Designing a small binder for a staphylococcal acetyltransferase

How can a small helical protein hold a surface that is partly oily and partly polar? The site on this GNAT family N-acetyltransferase from Staphylococcus sets isoleucine, valine and leucine among serines, asparagines and charged groups. A binder has to cover the nonpolar side chains while repaying any polar group for the water it displaces.

Target sequence: MTHIRYLTIEDLPIYHALLLQGIDKKLEVMAWKLQNKKCLEEANISRILSPETTDYNIIGAFDGEELIGAVTLIHTNRYSIAHKATLENMCVKGENHNARASISNLLMRKVFEICDEKQIEILMTSLVSNNISGKVFFSNLNFETLVLEQHARKYEDYYVDEHWLIYYFNKQDIELFE

Starting binder sequence: MDFTKDDIKDLLFYLGKEGKDFSKEQRKKANEYKKVDTEEEVVELMKEVLKDEDYLKLLRKFFAEKTAKEILEFVNR

Folding the sequences together gives this model.
Amino acid sequence: MTHIRYLTIEDLPIYHALLLQGIDKKLEVMAWKLQNKKCLEEANISRILSPETTDYNIIGAFDGEELIGAVTLIHTNRYSIAHKATLENMCVKGENHNARASISNLLMRKVFEICDEKQIEILMTSLVSNNISGKVFFSNLNFETLVLEQHARKYEDYYVDEHWLIYYFNKQDIELFE
Amino acid sequence: MDFTKDDIKDLLFYLGKEGKDFSKEQRKKANEYKKVDTEEEVVELMKEVLKDEDYLKLLRKFFAEKTAKEILEFVNR
Repeated sequence: MTHIRYLTIEDLPIYHALLLQGIDKKLEVMAWKLQNKKCLEEANISRILSPETTDYNIIGAFDGEELIGAVTLIHTNRYSIAHKATLENMCVKGENHNARASISNLLMRKVFEICDEKQIEILMTSLVSNNISGKVFFSNLNFETLVLEQHARKYEDYYVDEHWLIYYFNKQDIELFE
Repeated sequence: MDFTKDDIKDLLFYLGKEGKDFSKEQRKKANEYKKVDTEEEVVELMKEVLKDEDYLKLLRKFFAEKTAKEILEFVNR
């Protein structure tokens, strides 16, 4: 049975391993600001798992003691921006596409619950622009395309574009007042 | 660039859902994605679906121009 919980610093080794597997394209992975080797050094991962770093809410899906998926919700509880959050680094393991999609949906259900608890009104994420399954996944959850960020990532021989996707909690209420 | 079979099946599902207001013949074709299992079958189905201008417009609306071109090149190879 799969259970969902926050990750802590004690989960660092298994979380690091999951992210490395995601980079090798063995897992579903959203755009990750920490995808290069320097960003995935244990010191950087330790920092975002640290209790001192309160903006990062890293949620894991577990099969027993095995970490089989994770996603990061970034939320800054400061005046004027506390209504917004960003998703990063969704990585999911599974034997087949349907199993991975099931875990991804469980993670997103928890994300939406957390957003409700924190009174988040706007949720954003970004994807490499040719990530077909990722974009279909978020579109089926009613995320909309906000913008194409051209040259979002620069590699030695090429650039990568990314789409920014946005979800409005209460979009009907907003449209009624405008 | 190597899109996977599952990428194209996911896209077929999306197009079939978003094309619910199209003719029943168009919707029926797009919804056949559940019946195909091999990459060759999936790619051929997408090729047939994208001959319809309404579905081609959906593809171009959903993706940036570059990605839509990559998908079209992949299915027409």

All structures and binding effects described here come from computation, and none has been measured. Each mutant is built from and compared with the reference, the best design up to that point. Mutations are always in the 77-residue binder. Its first, fourth and fifth helices face a site made of a target loop (Ser129 to Asn131), helical residues (His97 and Ile132 to Asn140) and nearby strands.

What happens when Lys17→Arg in the first helix is combined with Phe62→Leu in the fourth?

Prediction: The pair is advantageous, and this mutant becomes the reference. Lys17 hydrogen-bonds to target Asn140, while arginine's broader guanidinium group reaches Ser139 as well. Leu62 keeps the backbone hydrogen bond to target Lys135 but gives up the ring's packing against Lys135, Val136 and Ser139. Elsewhere, binder Phe13 meets Val136, Thr67 and Glu70 gain bonds to the target loop, and Ala64 leaves Leu148. Neither mutation can be credited alone.

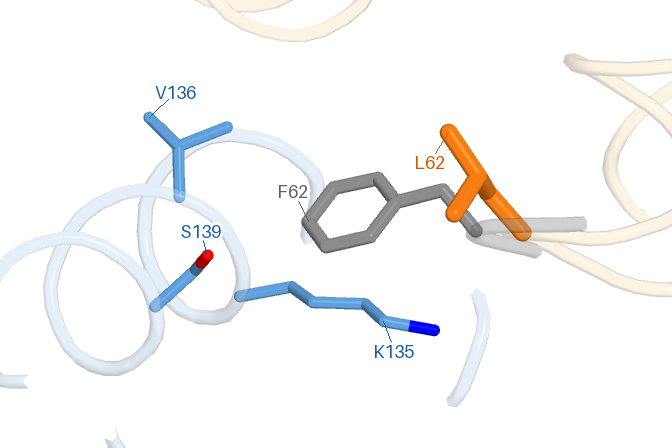
Phe62→Leu beside target Lys135, Val136 and Ser139, with the old side chain gray, the new one orange and target residues blue. The close-ups each come from a single predicted structure, whose polar contacts are dashed; only those that persist from model to model count as bonds in the text.

How does Phe3→Glu fare, in the binder's opening loop?

Prediction: It is very damaging, and the reference stands. Phe3 lies against target Asn130 and Ile132, whereas the mutant cannot be placed on the target with confidence. A carboxylate is probably a poor cover for isoleucine, though the uncertain structure leaves the details open.

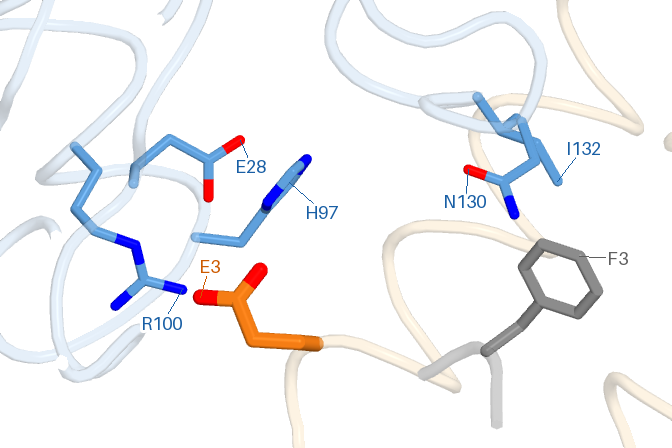
Phe3→Glu, overlaid on the earlier design's pose, near target Asn130 and Ile132.

What about Asp7→Thr in the first helix together with Thr67→Lys in the fifth?

Prediction: Together they do great harm and are dropped. Asp7 touches target Ile132 and hydrogen-bonds to Ser133, but threonine only grazes Ile132. Lys67 bonds to Asn130 while losing threonine's bonds to the side chain and backbone of Ser129. The binder shifts, and Phe3 loses its contacts. Either mutation could be responsible.

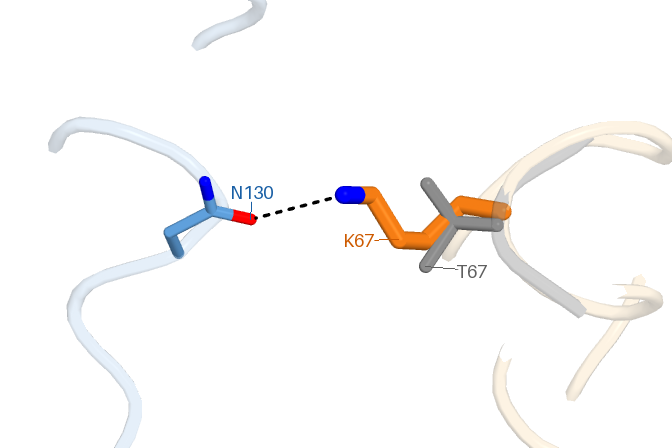
Thr67→Lys beside target Asn130, with the old binder overlaid on the new pose.

What does Glu70→Arg do in the fifth helix?

Prediction: This charge reversal is strongly damaging and is set aside. Glu70 hydrogen-bonds to target Asn130, which arginine hardly reaches. Glutamate can accept a bond from the asparagine amide, and a longer side chain that donates bonds apparently cannot take its place.

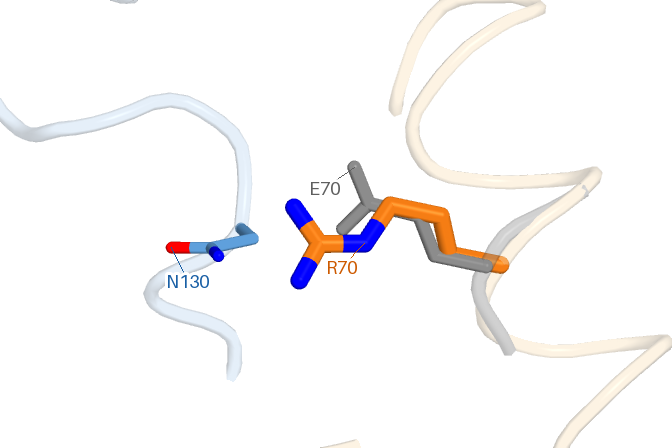
Glu70→Arg beside target Asn130.

And Glu25→Asp, in the second helix?

Prediction: The mutation is tolerated, with no clear gain, so the reference is unchanged. Neither residue makes lasting contact with the target, and the charge is conserved. Binder Asp10 loses its packing against target His97 at no evident cost.

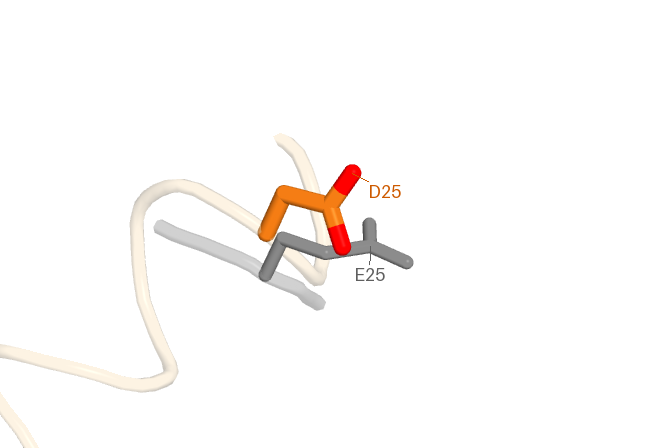
Glu25→Asp, with no target residue near enough to draw.

What is the effect of Phe3→Met?

Prediction: Methionine is very harmful here, and Phe3 stays. The new side chain still touches target Ile132 but not Asn130, and binder Glu70 loses its bond to Asn130 too. Being nonpolar seems insufficient, perhaps because a flexible chain lacks the broad face that spans both residues.

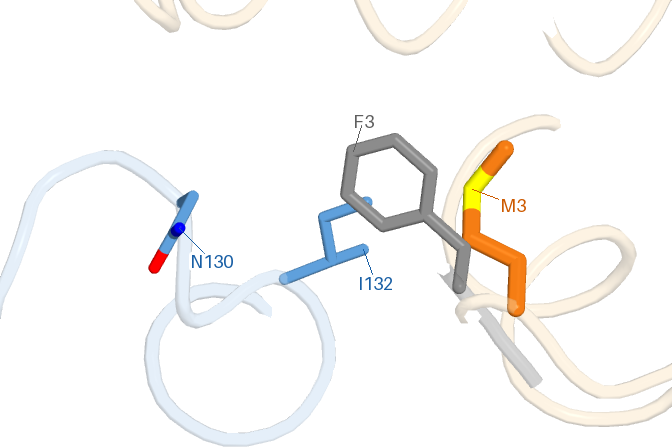
Phe3→Met beside target Asn130 and Ile132.

How does the binder respond to Asp7→Asn?

Prediction: The mutation is damaging and is not kept. Asparagine is close to aspartate in size, yet it loses the hydrogen bond to target Ser133 and only brushes that residue and Ile132. A charged carboxylate is likely the better acceptor for the serine hydroxyl. New contacts from binder Met1 to the target loop do not compensate.

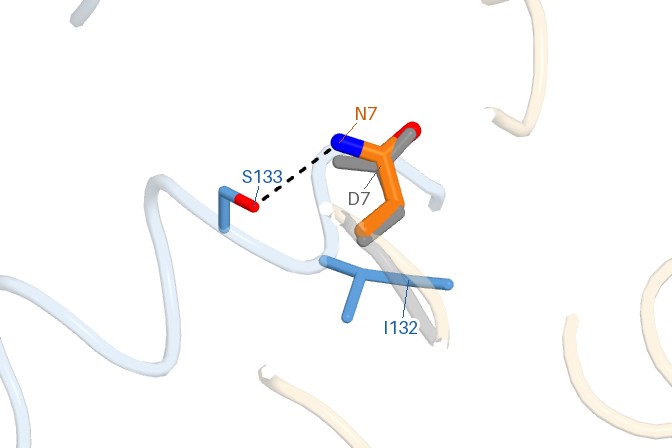
Asp7→Asn beside target Ile132 and Ser133.

Where does Phe3→His lead?

Prediction: It is harmful, though less so than glutamate or methionine, and the reference holds. Histidine keeps the contact with target Ile132 and loses Asn130, while binder Thr67 loses a bond to Ser129. Its flat ring may partly mimic phenylalanine, but it is smaller and more polar.

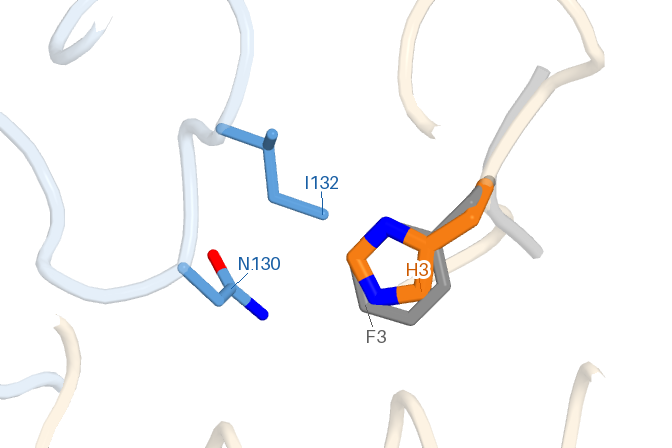
Phe3→His beside target Asn130 and Ile132.

What follows from Phe63→Tyr, in the fourth helix?

Prediction: Tyrosine is helpful, and this mutant is the new reference. The ring still rests against target Ile132 and Lys135, and the added hydroxyl hydrogen-bonds to the backbone of Ile132. Gaining a polar link without sacrificing packing plausibly explains the benefit. Binder Ala64 also regains Leu148, and Thr67 settles against Ser129.

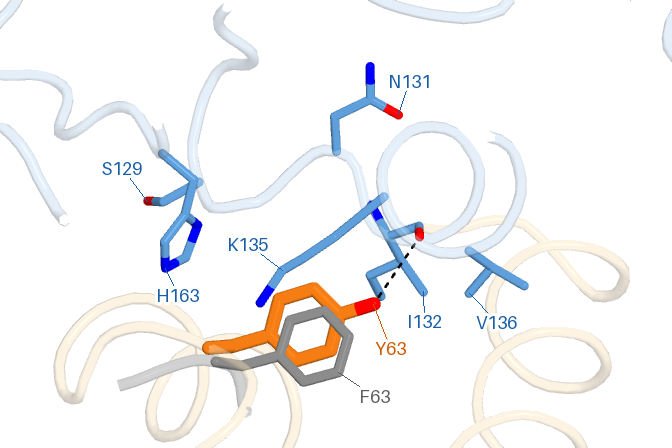
Phe63→Tyr among target residues including Ile132 and Lys135.

Suppose Tyr63→Phe is paired with Lys66→Ser in the fifth helix: what then?

Prediction: The combination is damaging, so both original residues stay. Phe63 keeps the packing but cannot bond to the target backbone. Lys66 reaches the backbone of target Tyr159, whereas the short serine only skims Ser129 and Asp161. Since phenylalanine already compares poorly with tyrosine, the serine's share is unclear.

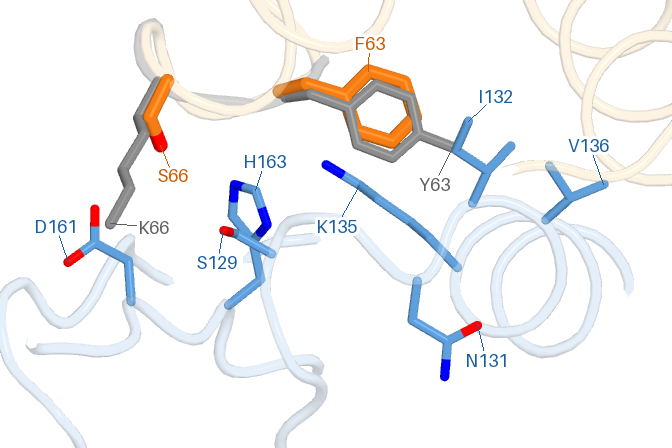
Tyr63→Phe and Lys66→Ser near target Ser129, Ile132, Lys135 and Asp161.

How does Tyr63→Met compare?

Prediction: This mutant is also rejected, as methionine is harmful. It touches target Ile132 and Lys135 but has no hydroxyl for the backbone bond. Binder Phe13, Ala64 and Thr67 lose packing as well, suggesting that tyrosine helps seat the wider interface.

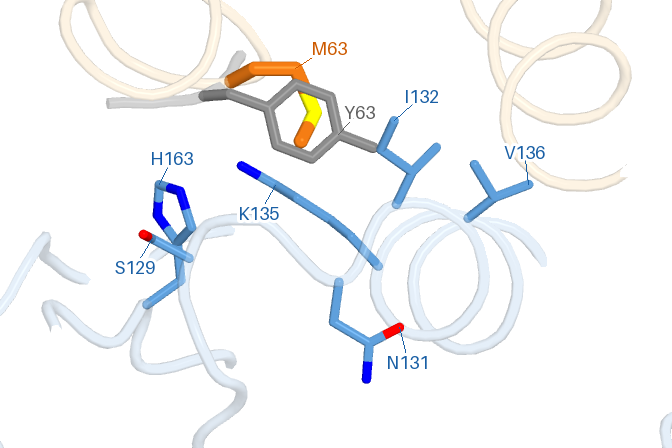
Tyr63→Met among target residues including Ile132 and Lys135.

What does Leu11→Ser bring to the first helix?

Prediction: It is severely damaging, and Leu11 remains. Both side chains make only slight contact with target Ile132, so direct contact does not explain the result. However, binder Asp7 and Asp10 lose their bonds to Ser133, and Tyr63 loses its bond to Ile132. Leucine's bulk may hold these neighbours in position.

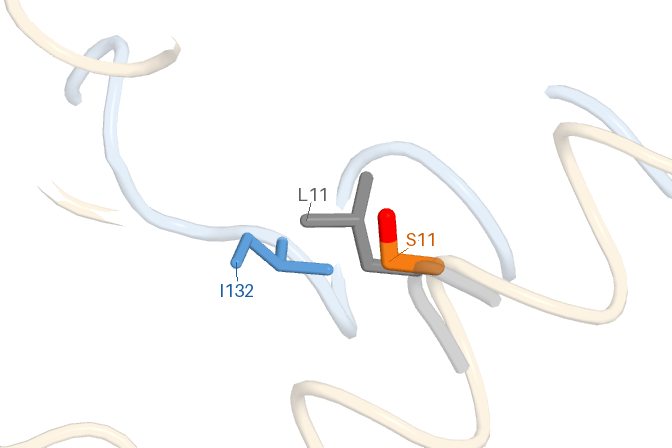
Leu11→Ser beside target Ile132.

What if Tyr63→Phe comes with Leu72→Lys in the fifth helix?

Prediction: The pair is harmful and is not carried forward. Residue 72 stays clear of the target in either form. Phe63 again lacks the bond to the Ile132 backbone, and binder Thr67 loses its bond to the Ser129 backbone. The missing hydroxyl could suffice as an explanation, though the lysine is not tested alone.

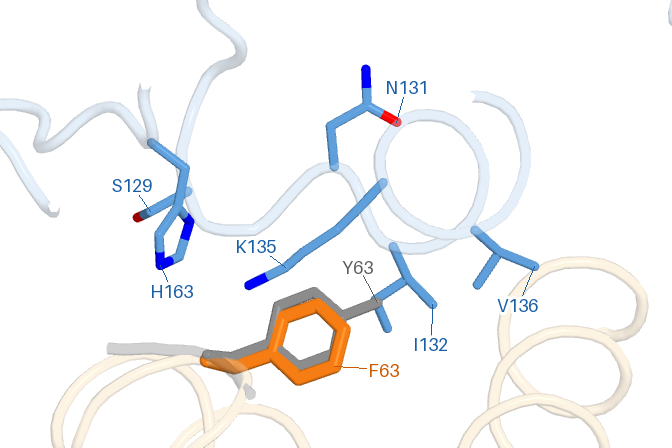
Tyr63→Phe among target residues including Ile132 and Lys135.

What comes of Ala64→Gly, in the loop between the fourth and fifth helices?

Prediction: The mutation is advantageous, making this mutant the reference. Glycine gives up most of alanine's contact with target Leu148, but the backbone of binder Leu62 gains a hydrogen bond to His163. Glycine permits backbone angles that other residues resist, which may let this turn fit the target strand better.

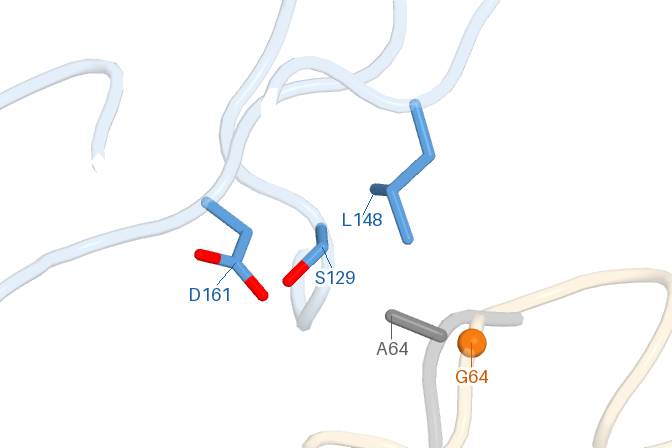
Ala64→Gly near target Ser129, Leu148 and Asp161.

What difference does Leu11→Ile make?

Prediction: The isomer is very harmful, and leucine is retained. Both touch target Ile132 here, yet the mutant loses the contacts of binder Phe3 with Asn130, Asp10 with Val136, and Leu62 with His163. Isoleucine branches closer to the backbone and may disturb its neighbours. Taken with serine, this suggests that both bulk and shape matter.

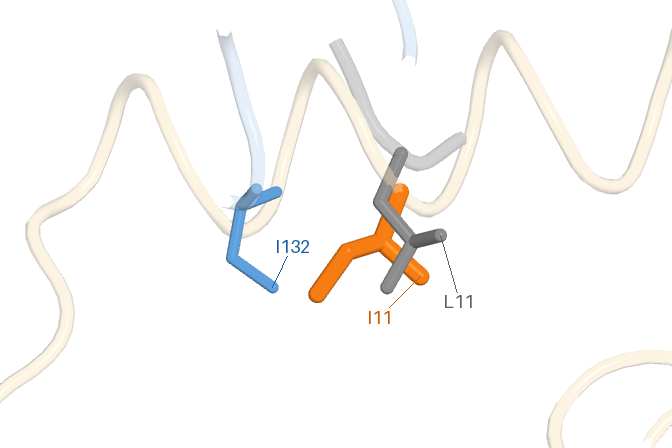
Leu11→Ile beside target Ile132.

How do Met1→Ala, at the start of the chain, and Tyr63→Val fare together?

Prediction: They are highly damaging, leaving the reference in place. Ala1 loses methionine's contact with target Asn130. Val63 makes no backbone bond and scarcely reaches Ile132 or Lys135, and binder Leu62 loses its bond to His163. Valine is probably too short, but the two effects cannot be separated.

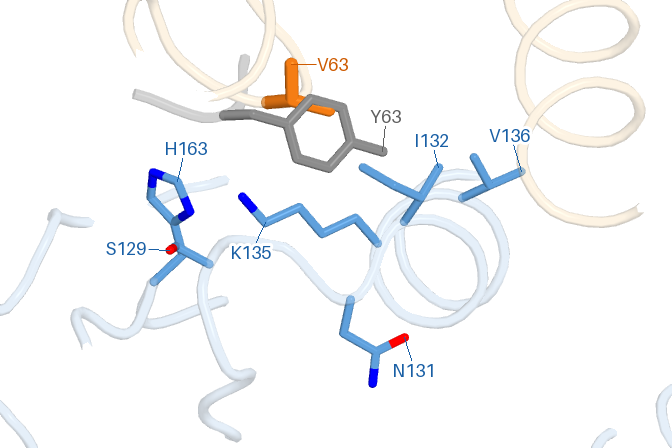
Tyr63→Val among target residues including Ile132, Lys135 and His163.

What results from Tyr14→Glu in the first helix along with Tyr63→Phe?

Prediction: The harm is large, and neither mutation is kept. Tyr14 spreads across target Lys135, Val136 and Ser139. Glutamate keeps Val136 and bonds to Ser139 but leaves Lys135, while Phe63 again loses the Ile132 bond. The other mutants with Tyr63→Phe suffer less, hinting that the ring at 14 matters, although no mutant isolates it.

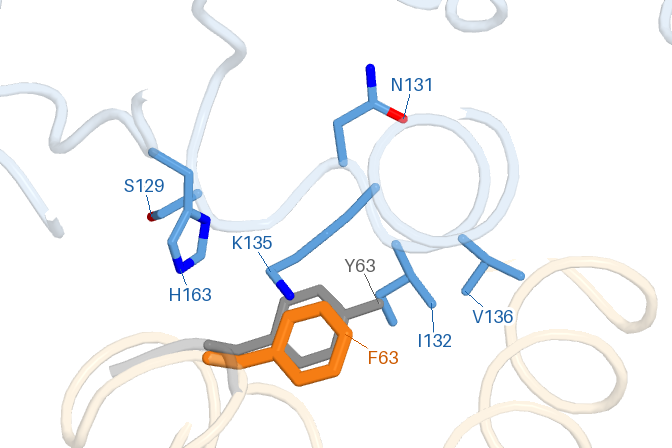
Tyr63→Phe among target residues including Ile132, Lys135 and Val136.

The best design overall carries Lys17→Arg, Phe62→Leu, Phe63→Tyr and Ala64→Gly. It is predicted to be far better than the starting binder, with a confidently modelled interface.

Final binder sequence: MDFTKDDIKDLLFYLGREGKDFSKEQRKKANEYKKVDTEEEVVELMKEVLKDEDYLKLLRKLYGEKTAKEILEFVNR

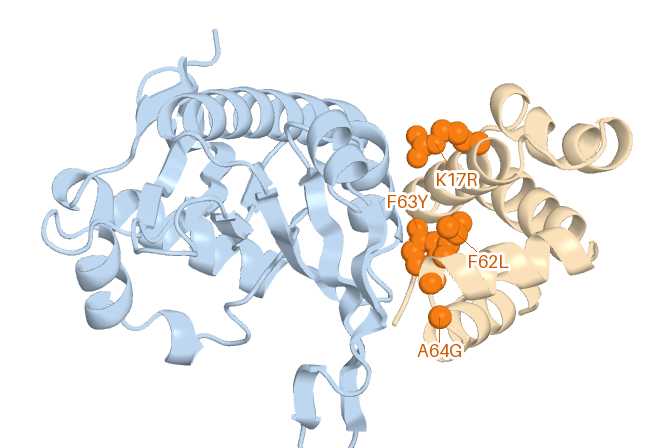
The final complex, with the target pale blue, the binder pale orange and side chains that differ from the start as orange spheres.

What does this target want? The predictions favor nonpolar cover around its Ile132, supplied by binder Phe3, Leu11, Tyr63 and Ile71, with Phe13 and Tyr14 over its Val136. Position 3 does best with a broad nonpolar ring, position 11 with leucine's shape, and position 63 with a ring whose hydroxyl reaches the target backbone.

Around this centre, they favor carboxylates at 7 for target Ser133 and at 70 for Asn130, plus glycine in the turn at 64. Binder Asp10, Lys66, Thr67 and the Arg17 and Leu62 pair add further hydrogen bonds, though their individual worth is untested. The changes to avoid are charge or lost ring area at 3, a smaller or differently branched residue at 11, removal of the hydroxyl at 63, and neutralizing Asp7 or reversing the charge of Glu70.